# Editing a minibinder against an AMIN domain protein

The starting design was a 65-residue minibinder that laid its first strand alongside a strand of its target, an AMIN domain-containing protein from Bdellovibrionota. Nothing was measured in a lab: all structures and binding effects here were computed.

Target sequence: MKLLISFILLSCLSQLAYSQDLMAERIRQISGKKRSVYFDSGIFHNGGPKLSSKVKAMRHSYSESLGYERIVIDFTTNEIPRVYGYISNQHKKIFLDLFNTEVPASVGSFGSSKFVQKVDFFPIEADSVSLEMKFKSNVNVDIFYLEKPGRLVIDIKS

Starting design: GKHRYVNYVNIFAVADNYSEVEEMINSYRIEYPEYELEIKSIKRVADNPDGTYVYTIRLTLTKVD

Modelled complex:
């Protein structure tokens, strides 16, 4: 039956398209070029090294004049950890797994936000954490990072 | 002014002491030297078991051309 071969080929085609997105690494280091590439679905990763880190701060800003919000996750290390995540338009959420990363026991809320309903951290495995961000509406996100110190930046617009 | 640029900033930070909070706020002054920074609030909202504290900070940065 070609069914198994067809399924494998279809899966391989899906993996090739998926791999092309993964090879692009939607979480990019800023290099001084145009950094704005917004997505409303799919997978984000940075292919970064496996290192231990801690979340130092979560910063939220809203630019009234530019009409976007920015969330910054500050780390205690000069590099960011390995990050893997995805955005789901159906559930209006993004998940970002921060490998080998600790977060303190308590996490506050932002207060007022145009696009973000809430942010939570969930332990995964013994040594990692997942960031869940729920949106008030469908959004587009651009995710990038800086070093020295490590900062993961999430820009959000409609 | 002709153009007003406003950033509203909310920070959730883990700190060993208040000095680290002040350093974080000062980094905004350094990064945005053309903006006027106003501190709207600083609150210590949790004490962690490891001896660190959680602060919430609200700032406004305003620039007028």
């Amino acid at each position: 039956m070609k069914l198994l071969i067809s399924f494998i080929l279809l899966s391989c085609l899906s993996q090739l398209a998926y791999s092309q997105d993964l090879m692009a690494e939607r979480i990019r280091q800023i290099s001084g070029k145009k950094r704005s590439v917004y997505f409303d679905s799919g997978i984000f990763h940075n292919g970064g090294p496996k290192l231990s880190s801690k979340v130092k701060a979560m910063r939220h800003s809203y630019s009234e004049s530019l009409g976007y919000e920015r969330i910054v996750i500050d780390f205690t290390t000069n590099e960011i950890p390995r990050v893997y995540g995805y955005i789901s338009n159906q559930h209006k959420k993004i998940f970002l797994d921060l490998f080998n990363t600790e977060v303190p026991a308590s996490v506050g809320s932002f207060g007022s936000s145009k696009f973000v309903q809430k942010v939570d951290f969930f332990p995964i495995e013994a040594d990692s954490v997942s960031l869940e961000m729920k949106f008030k509406s469908n959004v587009n996100v651009d995710i990038f990072y800086l070093e020295k110190p490590g900062r993961l930046v999430i820009d959000i617009k409609s | 002014g002709k153009h007003r640029y406003v950033n509203y900033v909310n920070i959730f930070a883990v700190a060993d002491n208040y000095s680290e909070v002040e350093e974080m706020i000062n980094s905004y002054r350094i990064e945005y030297p053309e903006y006027e920074l106003e501190i709207k609030s600083i609150k210590r909202v949790a004490d962690n078991p490891d001896g660190t504290y959680v602060y919430t900070i609200r700032l406004t940065l305003t620039k007028v051309d």

The binder's Val6, Tyr8, Asn10, Phe12 and Val14 formed backbone hydrogen bonds with the target's Glu64, Tyr62, His60, Met58 and Lys56, respectively. Phe12 also rested against the target loop from Ser106 to Gly108. From the binder's helix, Glu20 and Tyr28 reached the target's Lys56 and Arg59.

Each variant was built on the best design so far and compared with it.

## Asn7Tyr and Val9Ile

On the binder's first strand, Asn7 hydrogen-bonded to target Ser63, while Val9 only grazed target His60 and Ser61. With tyrosine and isoleucine in their places, predicted binding improved, and both edits were kept.

Tyr7 gave up the hydrogen bond but lay against target Ser63 and Leu66, while Ile9 remained peripheral. The ring's broader nonpolar surface may have helped, though neither edit was tested alone.

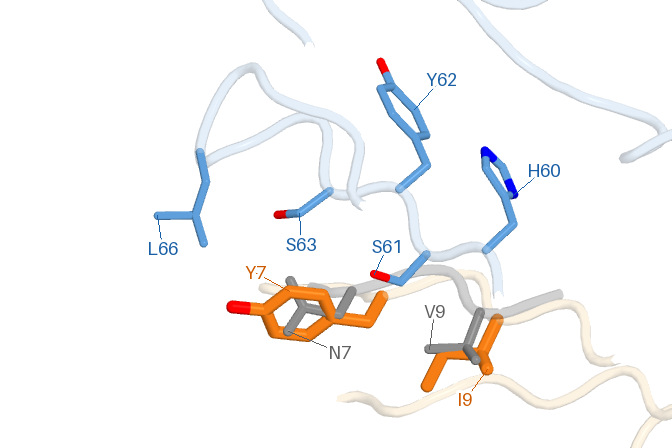
Asn7Tyr and Val9Ile near target His60, Ser61, Ser63 and Leu66, with old side chains gray, new ones orange and target residues blue. Only one of the repeated predictions is pictured each time, with dashes for its possible hydrogen bonds; a bond that most other predictions lack is treated as absent in the text.

## Phe12Leu and Tyr28Asp

This variant replaced two binder rings: Phe12, which touched target Val107, and Tyr28, which leaned on and hydrogen-bonded to target Arg59. The predicted effect was strongly negative, and no reliable pose emerged. Aspartate complements arginine's charge, but it may have been too short to stand in for tyrosine.

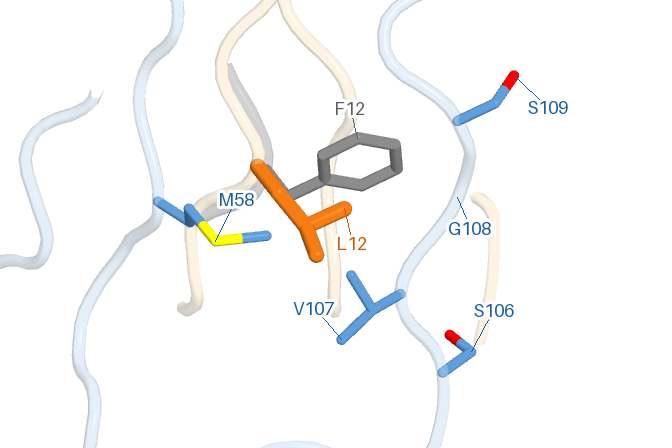
Phe12Leu, overlaid on the earlier pose, near target Met58 and Val107.

## Phe12Ser, Ala13Leu and Val54Phe

The binder's Phe12 sat against target Val107. Its neighbor Ala13 brushed target Lys56 and Ala57, and Val54, on the third strand, skimmed target Pro104 and Ser106. Together, the edits were computed to be highly unfavorable. The binder could not be placed confidently, leaving no contacts to show which edit mattered.

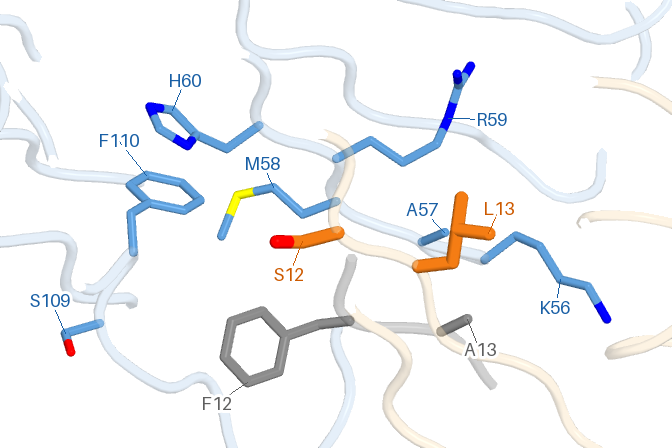
Phe12Ser and Ala13Leu on the earlier pose, with target Lys56 to His60 and Phe110.

## Ile9Leu and Glu20Lys

Binder Ile9 had little contact with target His60 and Ser61, whereas Glu20 formed a salt bridge with target Lys56. The modelled interaction got much weaker, with no dependable pose. Leucine is a modest change from isoleucine, so the likelier cause was putting a positive charge opposite the target's lysine.

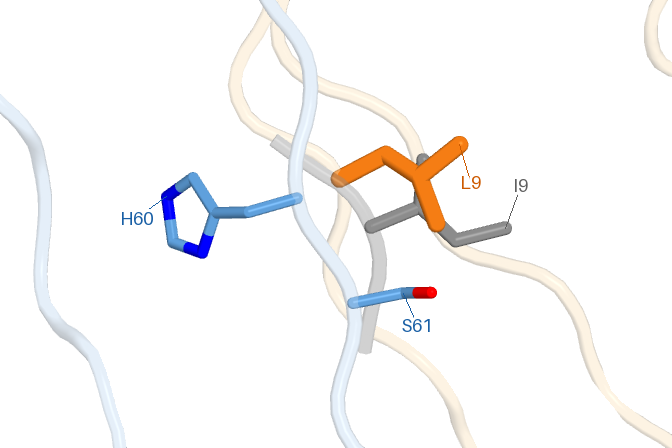
Ile9Leu beside target His60 and Ser61.

## Asn10Ser and Ile42Val

Besides pairing with the target strand, binder Asn10 hydrogen-bonded to target His60 and the backbone of Phe110. Ile42, on the binder's second strand, had no lasting target contact. These edits were predicted to stabilize the complex and were carried forward.

Ser10 preserved the strand pairing, nestled against target Phe110 and hydrogen-bonded to the backbone of Gly111. Binder Arg58 also gained a hydrogen bond to the backbone of target Ser109. A smaller polar side chain may have fitted this loop better.

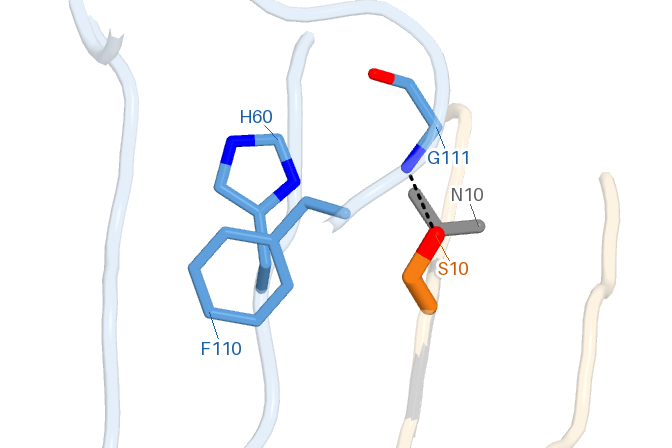
Asn10Ser among target His60, Phe110 and Gly111.

## Phe12Tyr and Glu20Lys

One edit added a hydroxyl to binder Phe12, next to target Val107, and the other reversed the charge facing target Lys56. Predicted binding was sharply reduced, and the binder's placement became uncertain. Charge repulsion could explain this, as could the cost of burying a hydroxyl against the loop.

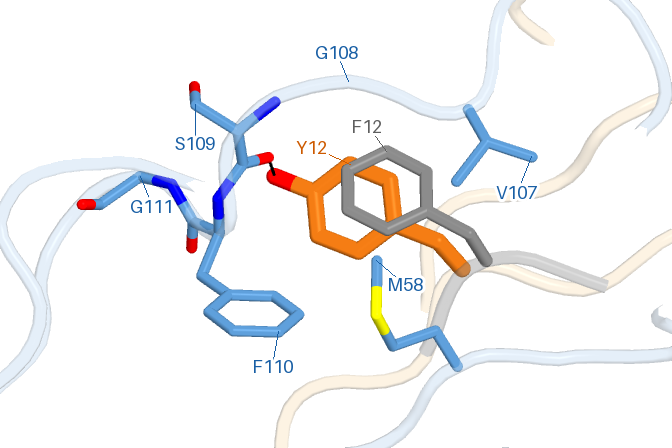
Phe12Tyr with target Met58 and the loop from Val107 to Gly111.

## Ser10Pro, Phe12Thr and Val45Ile

Binder Ser10 and Phe12 paired with the backbones of target His60 and Met58, while Val45, on the second strand, made no sustained contact. The combination was predicted to destabilize the complex severely and gave no trustworthy pose. Proline lacks a backbone amide hydrogen, so it probably disrupted the pairing, and threonine offers far less nonpolar surface than phenylalanine.

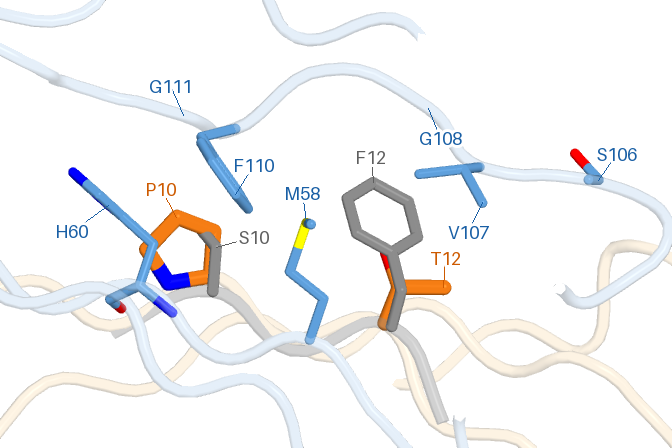
Ser10Pro and Phe12Thr, superimposed on the earlier pose, near target Met58, His60 and Phe110.

## Ile11Asn, Glu20Asp and Ala46Arg

The binder's Ile11 lay against target Arg59, Glu20 paired with target Lys56, and second-strand Ala46 just reached target Ser106. This variant was computed to be very unfavorable, and its pose was unresolved. Polar asparagine may have been a poor partner for the hydrocarbon stretch of arginine's side chain, although the other edits could have contributed.

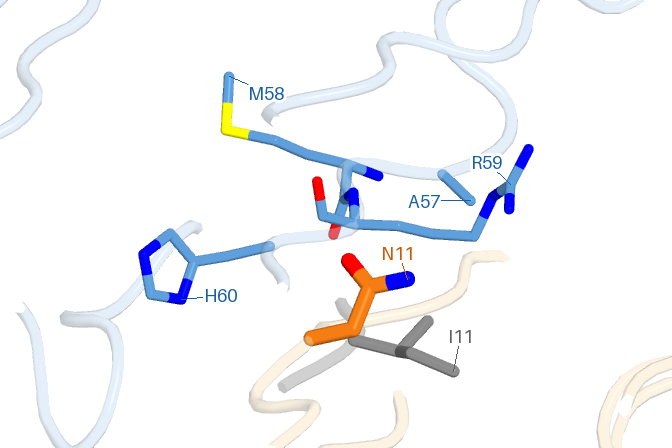
Ile11Asn on the earlier pose, beside target Ala57 to His60.

## Tyr7Lys and Ala13Leu

Binder Tyr7 covered target Ser63 and Leu66, and Ala13 sat at the fringe of target Lys56 and Ala57. The modelled interaction weakened greatly, leaving no credible pose. Trading a flat ring for a flexible, charged chain may have cost packing, but that effect could not be separated from the leucine's.

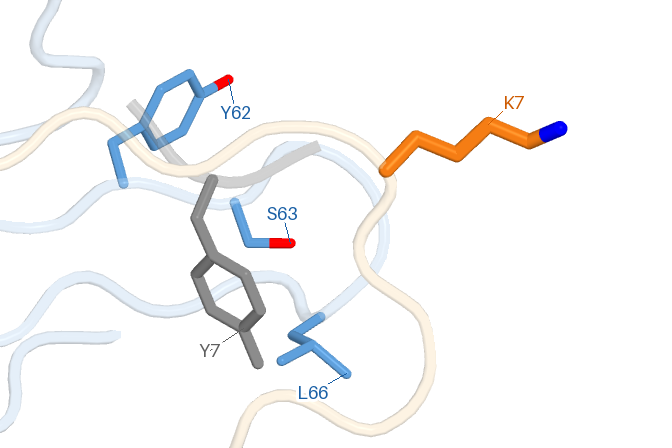
Tyr7Lys, overlaid on the earlier pose, near target Tyr62, Ser63 and Leu66.

## Ala13Leu and Lys63Arg

Here the enlargement of binder Ala13, near target Lys56 and Ala57, came with a conservative swap at third-strand Lys63, which had no persistent target contact. Predicted binding fell steeply. No pose was convincing, and the sparse original contacts did not explain the loss.

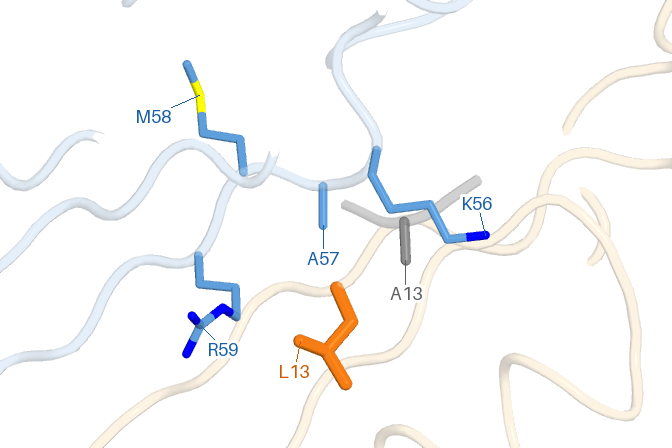
Ala13Leu on the earlier pose, alongside target Lys56 to Arg59.

## Ala13Leu, Val45Ile and Asn48Leu

Ala13Leu next joined two edits on the binder's second strand, where Val45 lacked a steady partner and Asn48 hydrogen-bonded to the backbone of target Ala105. The predicted effect was positive, and all three edits were kept.

Leu48 settled against target Pro104, and binder Met24 met target Arg59, while binder Ser10 and Arg58 lost their hydrogen bonds to the loop. Leu13 still hardly touched the target, and Ile45 made no stable contact. Leucine against proline's nonpolar ring was a plausible gain, but the contacts did not reveal why Leu13 was tolerated in this combination.

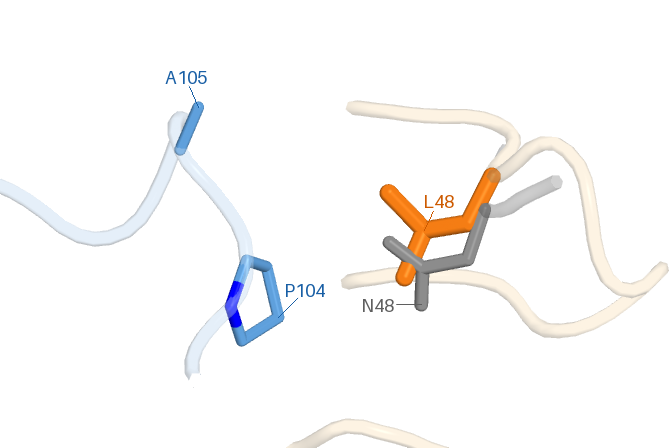
Asn48Leu beside target Pro104 and Ala105.

## Leu13Ile, Glu20Asn and Tyr28Phe

Binder Leu13 only brushed target Lys56 and Ala57, but Glu20 and Tyr28 made polar contacts with target Lys56 and Arg59. The edits were predicted to be strongly destabilizing, with no reliable placement. Removing both the glutamate's charge and the tyrosine's hydroxyl probably loosened the helix's hold on those basic residues.

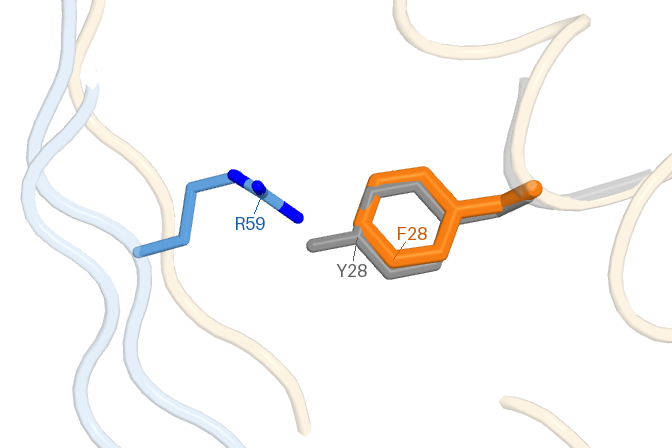
Tyr28Phe, superimposed on the earlier pose, next to target Arg59.

## Ile9Ser and Tyr28Trp

By now binder Ile9 rested on target Ser61, and Tyr28 still engaged target Arg59. With serine and tryptophan, the modelled interaction became far weaker.

The binder shifted, and neither new residue held a steady contact. Binder Tyr5, Ser10 and Met24 also parted from target Ser65, Phe110 and Arg59. Tryptophan may have been too bulky for tyrosine's place, and serine may have supported the strand less well than isoleucine.

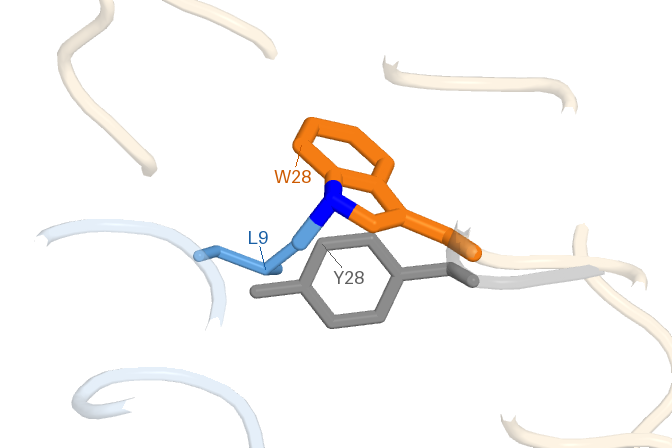
Tyr28Trp, with the old binder laid onto the new pose and target Leu9 drawn.

## Tyr8Phe and Ser10Gln

Both binder positions took part in the strand pairing, with Tyr8 lying against target Tyr62 and Ser10 against target Phe110. The computed result was highly unfavorable, and the pose was uncertain. Glutamine may have crowded the loop, though losing the tyrosine hydroxyl could also have mattered.

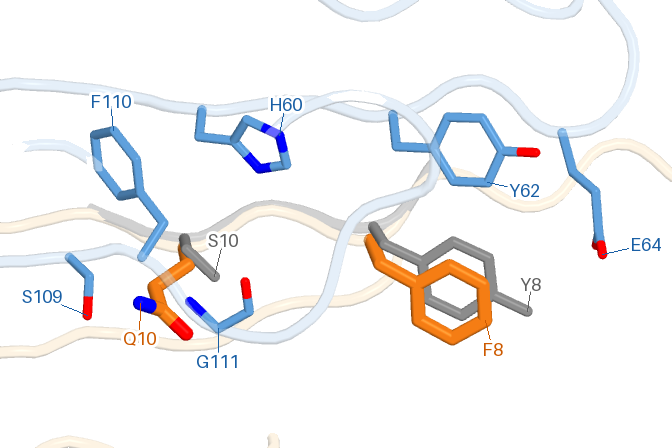
Tyr8Phe and Ser10Gln on the earlier pose, with target His60, Tyr62, Glu64 and Phe110.

## Tyr7Arg, Phe12Ser and Leu48Asn

Binder Tyr7 touched target Ser63, Phe12 contacted target Val107 and Phe110, and Leu48 met target Pro104. Making all three more polar reduced predicted binding.

The pose survived. Arg7 added a hydrogen bond to target Ser61, Asn48 stayed on Pro104, and binder Leu13 and Val54 gained contact with target Lys56 and Ser106. Ser12 retained its backbone pairing and Val107 contact but no longer reached target Phe110, suggesting that lost aromatic packing was part of the cost.

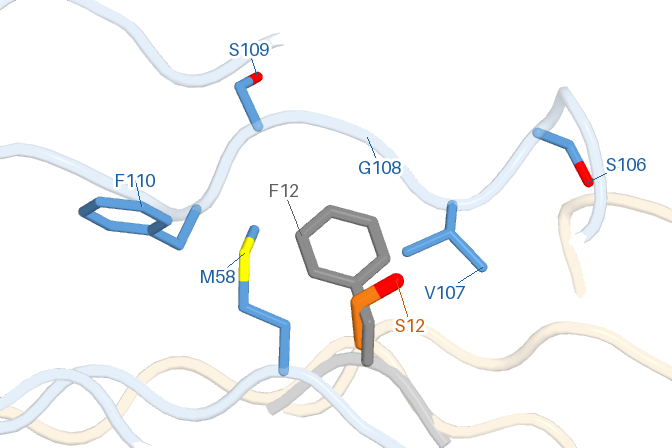
Phe12Ser near target Met58, Val107 and Phe110.

## Val14Asp and Glu20Asp

Binder Val14 hydrogen-bonded through its backbone to target Lys56 and lay against both that lysine and target Pro104. Glu20 supplied the neighboring salt bridge. Placing aspartate at both positions had a strongly negative predicted effect.

Yet Asp20 kept the bridge, Asp14 added another to target Lys54, and binder Ser10 and Leu13 gained packing along the target strand. Meanwhile, Ser10 lost target Phe110 and Leu48 lost target Pro104. Poorer loop packing and the cost of stripping water from Asp14 may have outweighed the new charge pair.

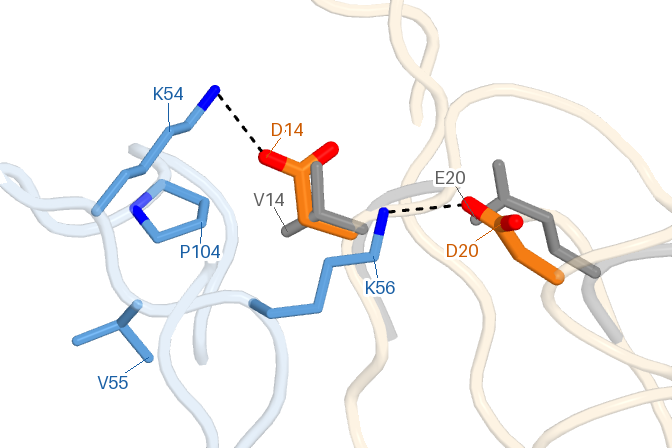
Val14Asp and Glu20Asp with target Lys54, Lys56 and Pro104.

## Tyr8Leu, Glu20Tyr and Leu48Met

The binder's Tyr8, Glu20 and Leu48 contacted target Tyr62, Lys56 and Pro104, respectively. This variant was computed to be unfavorable.

Leu8 and Met48 retained their partners, but Tyr20 found no lasting one, and binder Val14 lost a hydrogen bond to target Lys56. A looser hold on that lysine seemed the likeliest cause.

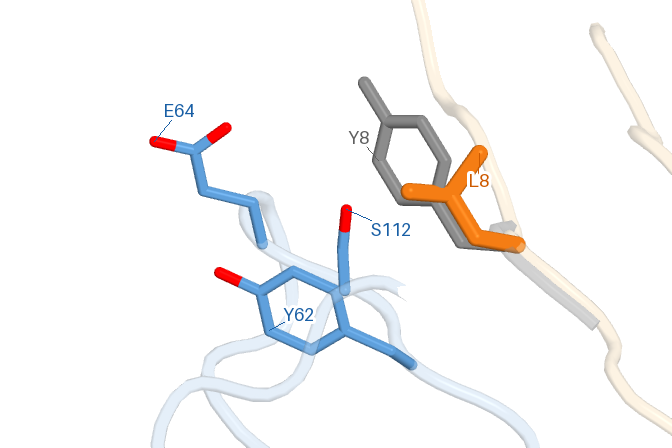
Tyr8Leu beside target Tyr62, Glu64 and Ser112.

## The final design and what the predictions favor

Best design overall: GKHRYVYYISIFLVADNYSEVEEMINSYRIEYPEYELEIKSVKRIADLPDGTYVYTIRLTLTKVD

It carried Asn7Tyr, Val9Ile, Asn10Ser, Ala13Leu, Ile42Val, Val45Ile and Asn48Leu. Its predicted binding was greatly improved over the start, and its interface was modelled with confidence.

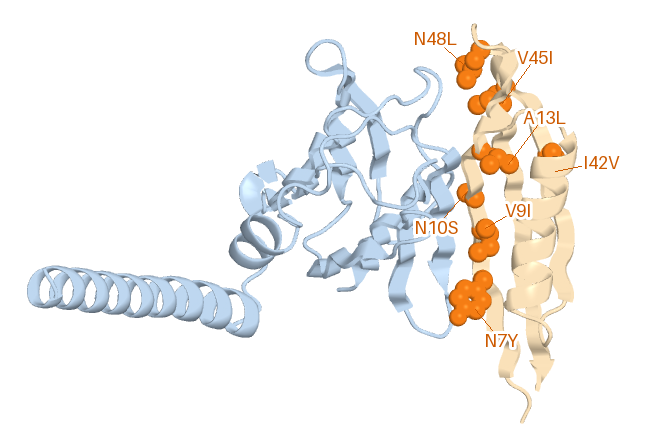
The final complex, with the target pale blue, the binder pale orange and side chains that differ from the start as orange spheres.

The predictions favored a binder strand whose positions 8, 10, 12 and 14 paired with the backbones of target Tyr62, His60, Met58 and Lys56. Along it, they preferred tyrosines at 7 and 8 and isoleucines at 9 and 11. Facing the target loop, they favored small Ser10 beside Phe110, aromatic Phe12 against Val107 and Phe110, and nonpolar Val14 and Leu48 on Pro104. On the binder's helix, they favored acidic Glu20 for target Lys56 and the ring and hydroxyl of Tyr28 for target Arg59.

Because edits always came in groups, these preferences remain inferences. Still, every variant that replaced binder Phe12, Glu20 or Tyr28 had reduced predicted binding. The predictions also argued against proline or a long side chain at position 10, polar replacements at 9 and 11, and a charge at 14, even one that formed a salt bridge.